# Binder replacements against a toxin co-regulated pilus biosynthesis protein Q domain protein

The target is the toxin co-regulated pilus biosynthesis protein Q C-terminal domain-containing protein from Gammaproteobacteria.

Target sequence: MSLLPMADAVSDEKDVKVAKRIIAEKQLVGAANNTKWNELISEMRELPNPPCYRTKVVNGYISGWDSEWYYHLPFPLLNVEWIDIELTETVLTLVRKIGFEFETTKSTIRVWGYFPKCYESFGEEYT

Starting minibinder sequence: MRALTPKQQRRFAVYLLAREIAREDYGLEAGEIFRFIHEKLPSREIHEAAELSEEEVERIIYEKLEEFLEELRQ

Backbone model:
Amino acid sequence: MSLLPMADAVSDEKDVKVAKRIIAEKQLVGAANNTKWNELISEMRELPNPPCYRTKVVNGYISGWDSEWYYHLPFPLLNVEWIDIELTETVLTLVRKIGFEFETTKSTIRVWGYFPKCYESFGEEYT
Amino acid sequence: MRALTPKQQRRFAVYLLAREIAREDYGLEAGEIFRFIHEKLPSREIHEAAELSEEEVERIIYEKLEEFLEELRQ
Repeated sequence: MSLLPMADAVSDEKDVKVAKRIIAEKQLVGAANNTKWNELISEMRELPNPPCYRTKVVNGYISGWDSEWYYHLPFPLLNVEWIDIELTETVLTLVRKIGFEFETTKSTIRVWGYFPKCYESFGEEYT
Repeated sequence: MRALTPKQQRRFAVYLLAREIAREDYGLEAGEIFRFIHEKLPSREIHEAAELSEEEVERIIYEKLEEFLEELRQ
């Protein structure tokens, strides 16, 4: 079968337990769920030119910018604290339609995976 | 749901193998695996590796994992 696996299909129980431990330690509360993430990923992969994005993992790591909307996501998606996406009208419409908690800057959409929101350098890291 | 092209399947296979080796042979947890993939297997590296034999890909993944872990110790 050559269909792209759903996000939960590439995760195992040990990885989920580690993510849940970190989430509990940081007292994070979910702002998104796997259904919303899978819908976003599917839509982004169907775009002819997928936008660039970067991901913050609950362990604190922030990725560089990338346009590969599957292999470079932190599975299990419980690990996604937020994703920054290149701002376009198409992306903004999709993010609203799916129903994410999000915020925009001039050039970026931040999609939140958890509360409380962390504002490390929102907007400052773009020139 | 759209089916993967042959190129996408080969790229996905590289990614899955990298995750498997990192998890099973090196004991990395998911967040560490994500960091490894982003730092050592950016899209270009995955696309290039996808054109190689599985044996060559495995060798590359082990080599990159050793580099990754050595860098973490420093």

All structures here are computed rather than measured, as is every verdict on whether a replacement strengthens binding, weakens it or leaves it unchanged.

## Q8I

Q8I, in the binder's first helix, is predicted to weaken binding. It exchanges a polar amide for a branched hydrocarbon side chain. Neither the starting design nor this variant can be placed reliably on the target, so contacts cannot explain the difference. The starting design remains the incumbent, the best design so far and the one on which the next variant is built.

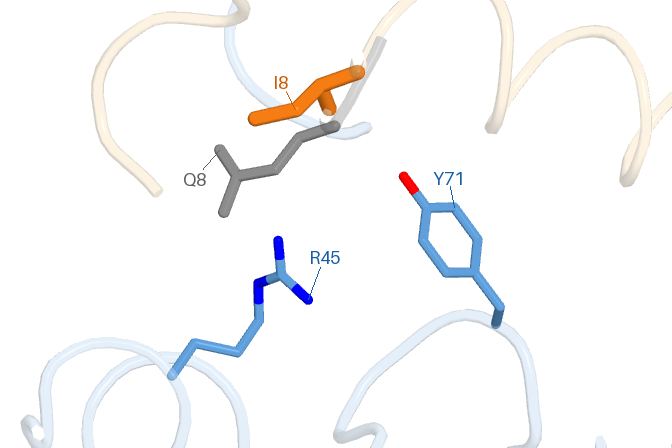
Q8I with target R45 and Y71, showing the old side chain in gray, the new one in orange and the target's residues in blue. Dashes in these pictures mark polar contacts in a single prediction; the description keeps to bonds found in a majority of the models.

## R19M

Replacing the first-helix arginine at position 19 with methionine also lowers predicted binding. R19M keeps a long, flexible side chain but gives up its positive charge and hydrogen-bond donors. With the binding mode uncertain before and after, no particular lost contact can be named. R19 stays.

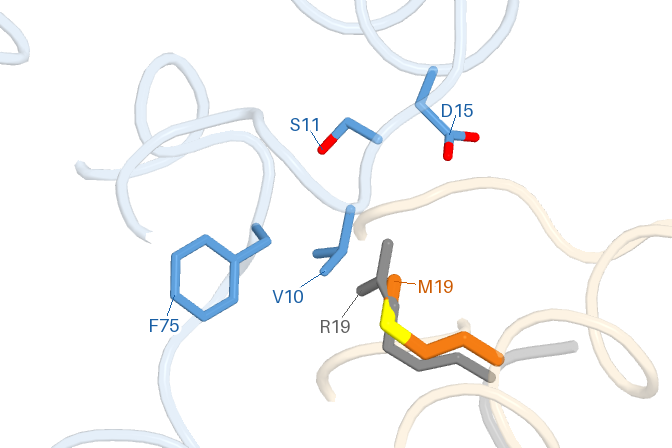
R19M with target V10, S11, D15 and F75.

## R35F

In the binder's second helix, R35F is predicted to weaken binding. An aromatic ring takes the place of a charged side chain, but the models still settle on no dependable pose, leaving the cause unknown. The incumbent keeps R35.

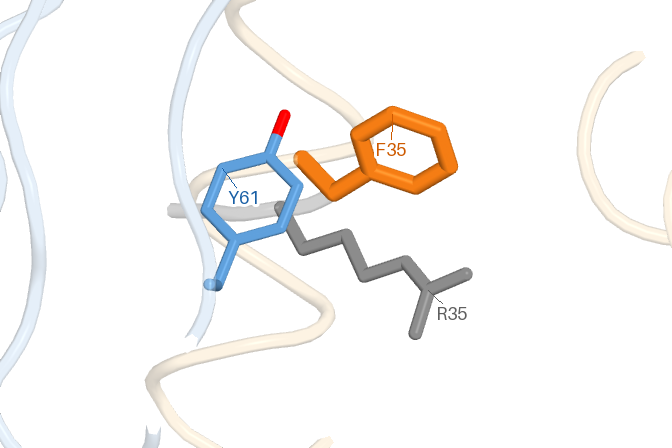
R35F shown with target Y61.

## Q8W

Weaker binding is predicted for Q8W, back in the first helix. There is again no trustworthy pose to interpret. Isoleucine and tryptophan differ greatly in size and shape, yet both fall behind glutamine, which suggests that extra hydrophobic surface at position 8 does not by itself help this design.

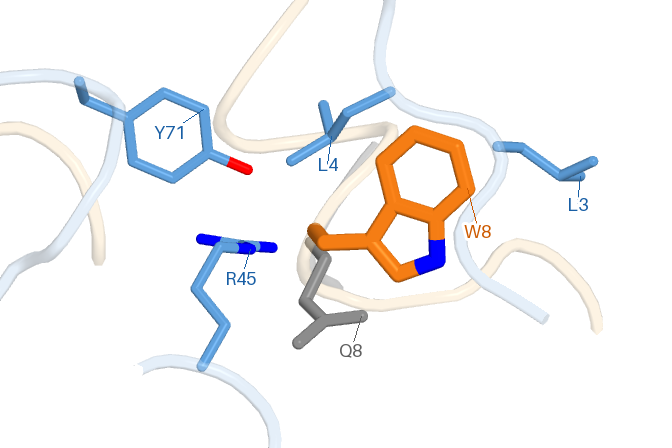
Q8W with target L3, L4, R45 and Y71.

## A30D

The A30D variant is expected to bind more weakly than the incumbent. It adds a negative charge to the second helix, using a residue that generally favors helices less than alanine does. Either property could matter, but both poses are too uncertain to tell. A30 is retained.

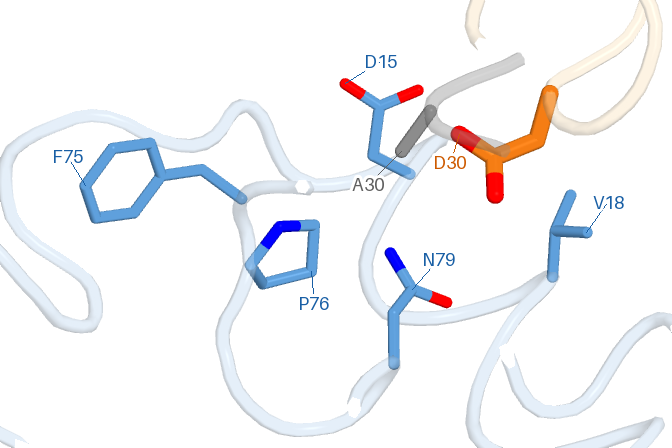
A30D with target D15, V18, F75, P76 and N79.

## L16V and E29K

Together, L16V and E29K are predicted to weaken binding. The former shortens a hydrophobic side chain in the first helix, and the latter reverses a charge in the loop that follows. The placement on the target stays unresolved, and the two effects cannot be separated. Neither replacement is kept.

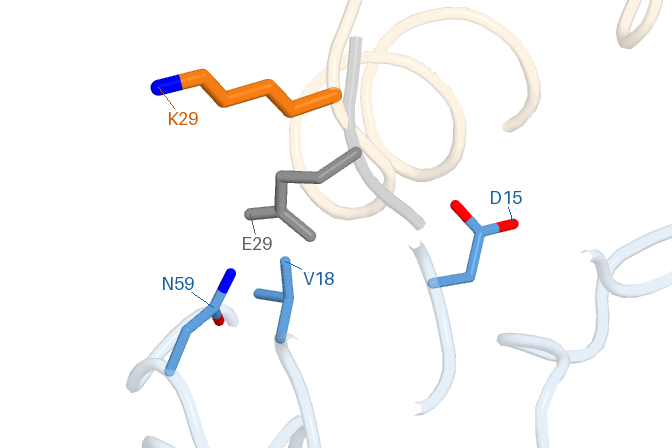
E29K with target D15, V18 and N59.

## H38R

H38R, in the second helix, is predicted to strengthen binding. Whereas the histidine design has no reliable placement, this variant has a defined one, with binder R38 lying against target D66 and H72 and forming a salt bridge to D66. Arginine reaches farther than histidine and stays positively charged at neutral pH, which probably makes it a better partner for that carboxylate. This variant becomes the incumbent.

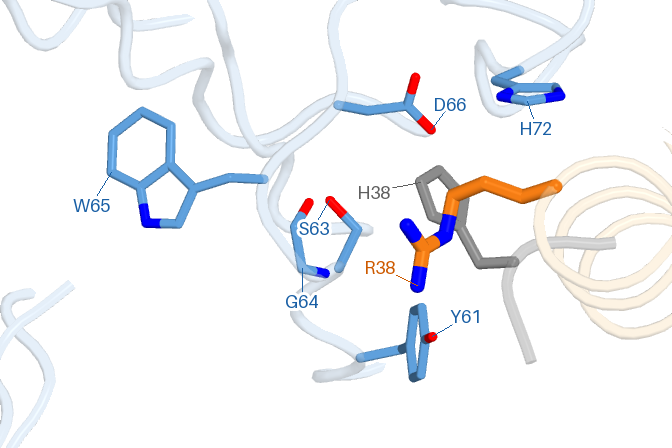
H38R with target Y61, S63, G64, W65, D66 and H72.

## L16V and R23F

Pairing L16V with R23F, both in the first helix, is predicted to weaken binding greatly. In the incumbent, binder L16 rests against target V10, while binder R23 contacts target D12 and forms a salt bridge with it. The variant loses its defined pose.

Phenylalanine cannot pair with an acid as arginine does, and valine may be too short to reach target V10. L16V appears in both this pair and the earlier one but never alone, so its share of the loss is unknown. Both replacements are dropped.

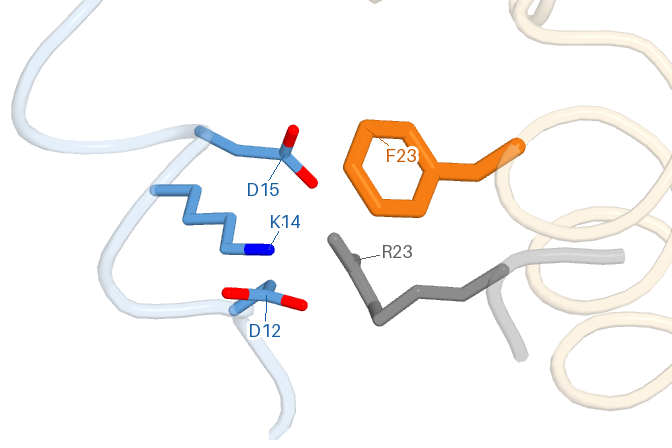
R23F with target D12, K14 and D15.

## L41E

Predicted binding falls sharply with L41E, in the loop after the second helix. The backbone of binder L41 hydrogen-bonds to target H72 in the incumbent, whereas the variant cannot be positioned with confidence. Glutamate has the same backbone groups, so that bond alone does not explain the result. A charge in place of leucine may disturb the shape of the loop. L41 stays.

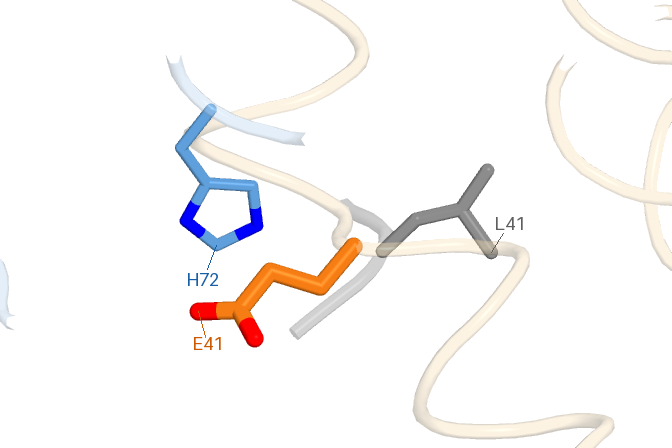
L41E with target H72, the variant overlaid on the earlier design's pose.

## R11H

The first-helix replacement R11H is predicted to strengthen binding. Histidine is shorter than arginine and mostly neutral, but each only grazes target Y71, so the contacts offer no explanation for the gain. The variant, carrying R11H and H38R, is the new incumbent.

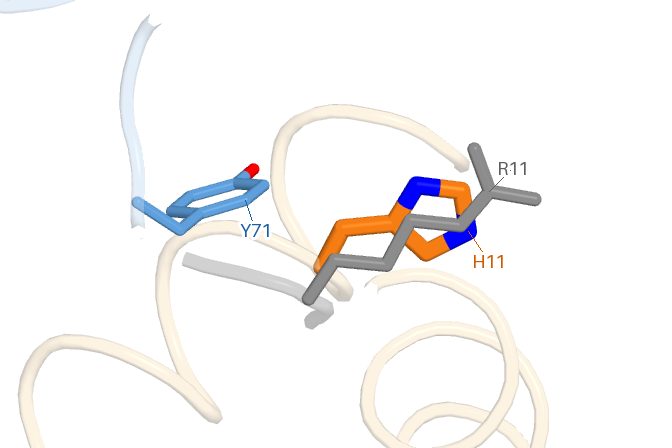
R11H shown with target Y71.

## F12L and E29D

F12L in the first helix and E29D in the following loop are together predicted to strengthen binding greatly. Binder F12 lies against target L4, P5, V10 and Y70, and the smaller L12 keeps only the contact with P5. Binder position 29 stays acidic and only brushes target D15 in either form. Elsewhere, binder R38 regains close packing against target D66, which the preceding incumbent's model lacks.

Touching more target residues is evidently not always better. Leucine may let the binder settle more comfortably, or aspartate may suit the loop, but no variant isolates either effect. Both join R11H and H38R in the incumbent.

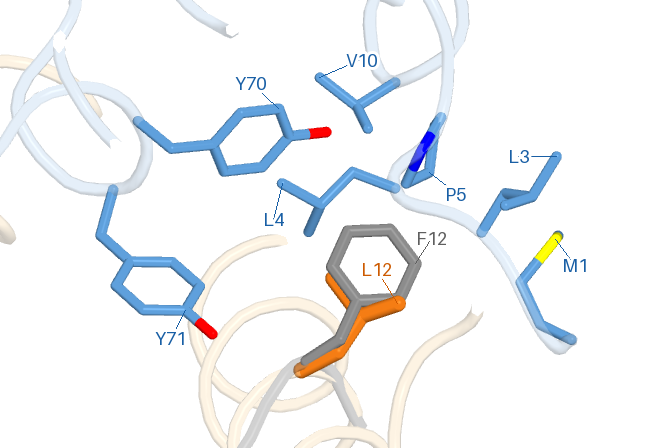
F12L with target residues including L4, P5, V10 and Y70.

## L4A

Trimming the binder's N-terminal loop with L4A is predicted to weaken binding. Binder L4 nestles against target S2, L3 and L4, and its backbone hydrogen-bonds to that of S2. Alanine retains only a glancing contact with target L3. The leucine side chain probably holds these chain ends together, helping the backbone bond to form. The incumbent is unchanged.

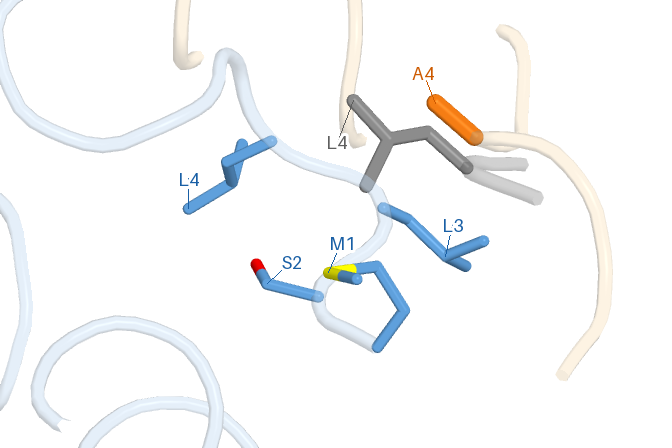
Binder L4A with target M1, S2, L3 and L4.

## A3P and R38Q

Much weaker binding is predicted when A3P, in the N-terminal loop, accompanies R38Q in the second helix. Binder position 3 makes only marginal contact with target S2 and L3 as either alanine or proline. In the incumbent, binder R38 presses against target D66 and H72, forms a salt bridge to D66 and hydrogen-bonds to the backbone of target G64. Q38 merely skims target Y61, S63, D66 and H72.

The shorter, neutral glutamine is the likelier cause, although an effect of proline on the backbone cannot be excluded. Neither replacement is carried forward.

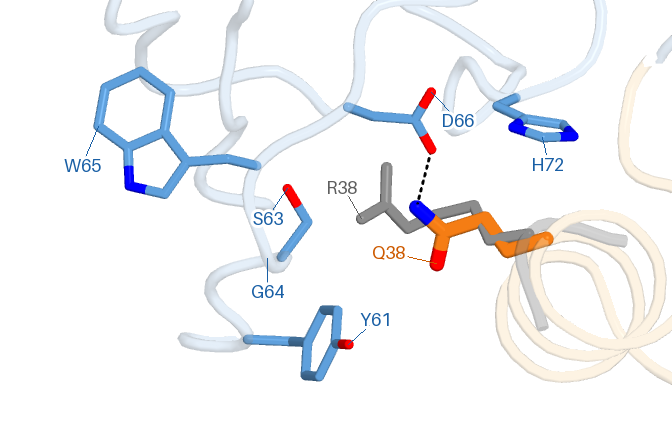
R38Q with target Y61, S63, G64, W65, D66 and H72.

## R38A

On its own, R38A is predicted to weaken binding severely. Alanine still sits against target H72, but the salt bridge to target D66 and the hydrogen bond to target G64 are gone. A new contact between binder R2 and target E46 does not make up the difference. This variant isolates position 38 and suggests that much of its value lies in arginine's charged, hydrogen-bonding tip. R38 is kept.

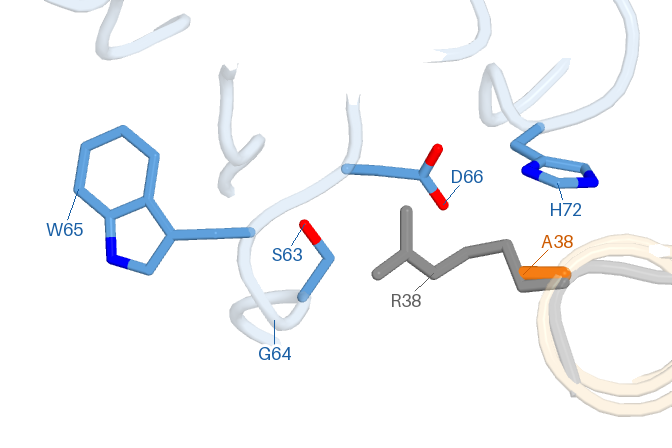
R38A with target S63, G64, W65, D66 and H72.

## D29L and R38L

Placing leucines in the loop and the second helix, with D29L and R38L, brings a large drop in predicted binding. In the incumbent, binder D29 has just a faint contact with target D15, while binder R38 engages target G64, D66 and H72. The variant has no dependable pose. Leucine's side chain offers neither charge nor hydrogen bonds, so the result fits the other replacements at position 38, though D29L may contribute. The incumbent stands.

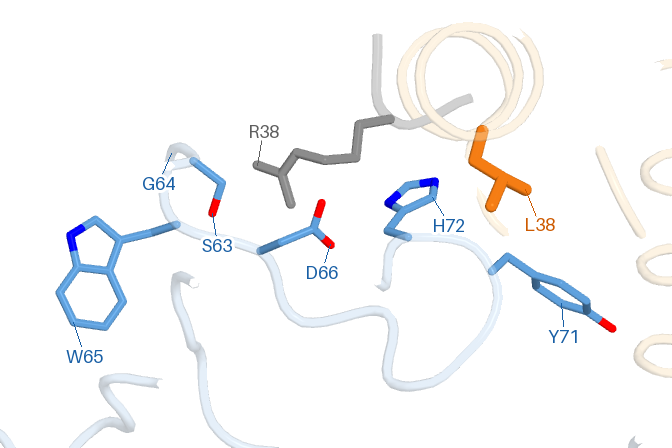
R38L overlaid on the earlier design's pose, with target residues including G64, D66 and H72.

## Y15V

Y15V, in the first helix, is predicted to weaken binding by a wide margin. Binder Y15 lies against target Y70 and Y71, whereas valine contacts target M6 and Y71. Other parts of the interface shift too: the hydrogen bonds from binder L4 to target S2 and from binder S43 to target E68 disappear. Binder F34 gains a contact with target T55, and binder H47 a hydrogen bond to target Y71.

The large aromatic ring probably fits the target's tyrosines in a way that seats the whole binder, which a short, branched side chain cannot reproduce. Y15 remains.

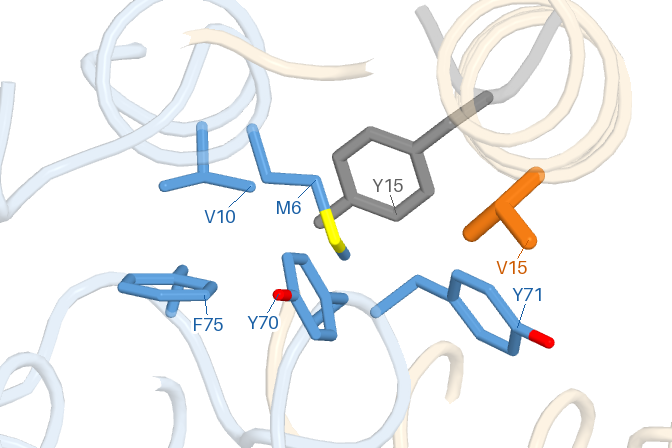
Y15V with target M6, V10, Y70, Y71 and F75.

## R19L

The first-helix variant R19L is expected to bind far more weakly than the incumbent. Binder R19 rests on target V10 and hydrogen-bonds to its backbone, but with leucine the placement becomes uncertain. Methionine also fares worse than arginine here, in the starting design. Neither hydrophobic side chain can donate a hydrogen bond, which suggests that nonpolar contact alone is insufficient at this position. R19 is retained.

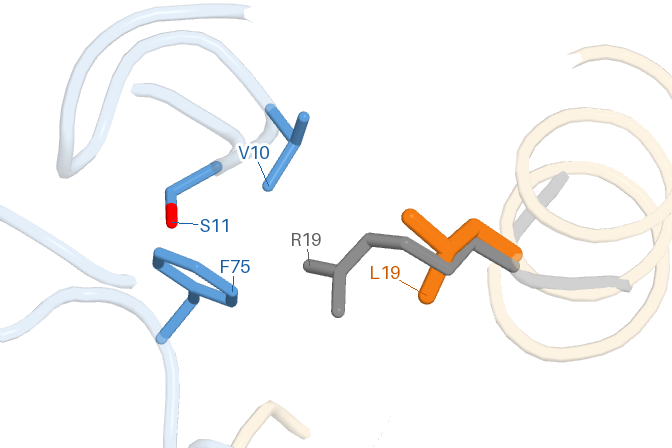
R19L overlaid on the earlier design's pose, with target V10, S11 and F75.

## The final design

The best design overall carries R11H, F12L, E29D and H38R. It is predicted to bind far more strongly than the starting design, and its interface is modelled with confidence.

Final sequence: MRALTPKQQRHLAVYLLAREIAREDYGLDAGEIFRFIREKLPSREIHEAAELSEEEVERIIYEKLEEFLEELRQ

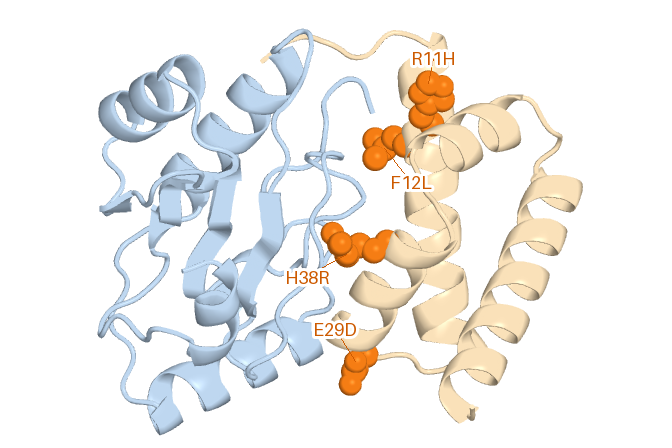
The whole final complex, with the target in pale blue, the binder in pale orange and the side chains that differ from the start as orange spheres.

## What this target wants from a binder

The predictions most clearly favor arginine at binder position 38, where its length and charge serve target D66, H72 and the backbone of G64. In the first helix, they favor a large aromatic residue, Y15, against target Y70 and Y71, and a long hydrogen-bond donor, R19, at the backbone of target V10. At binder position 4, they prefer leucine to alanine against the target's N-terminal residues.

Binder L41 is also favored, perhaps because it shapes the loop that bonds to target H72. Binder L12 and D29 are supported only as a pair, as are L16 and R23, and the preference for H11 is unexplained.

The modelled interface also includes binder F34 against target Y61, H72, L73 and P74. Binder M1, R23, A30, R35 and I46 meet target L3, D12, D15, Y61 and Y71, respectively, and binder S43 hydrogen-bonds to target E68. None of these positions is tested alone in a design with a reliable pose.

The predictions argue against shorter, uncharged residues at binder positions 19 and 38, small side chains at 4 and 15, and an acid at 41. In the starting design, they also disfavor hydrophobic replacements at 8 and 35 and aspartate at 30. Overall, they favor keeping arginines where the target offers acids or backbone carbonyls, and keeping nonpolar or aromatic bulk where it already fits the target's leucines and tyrosines.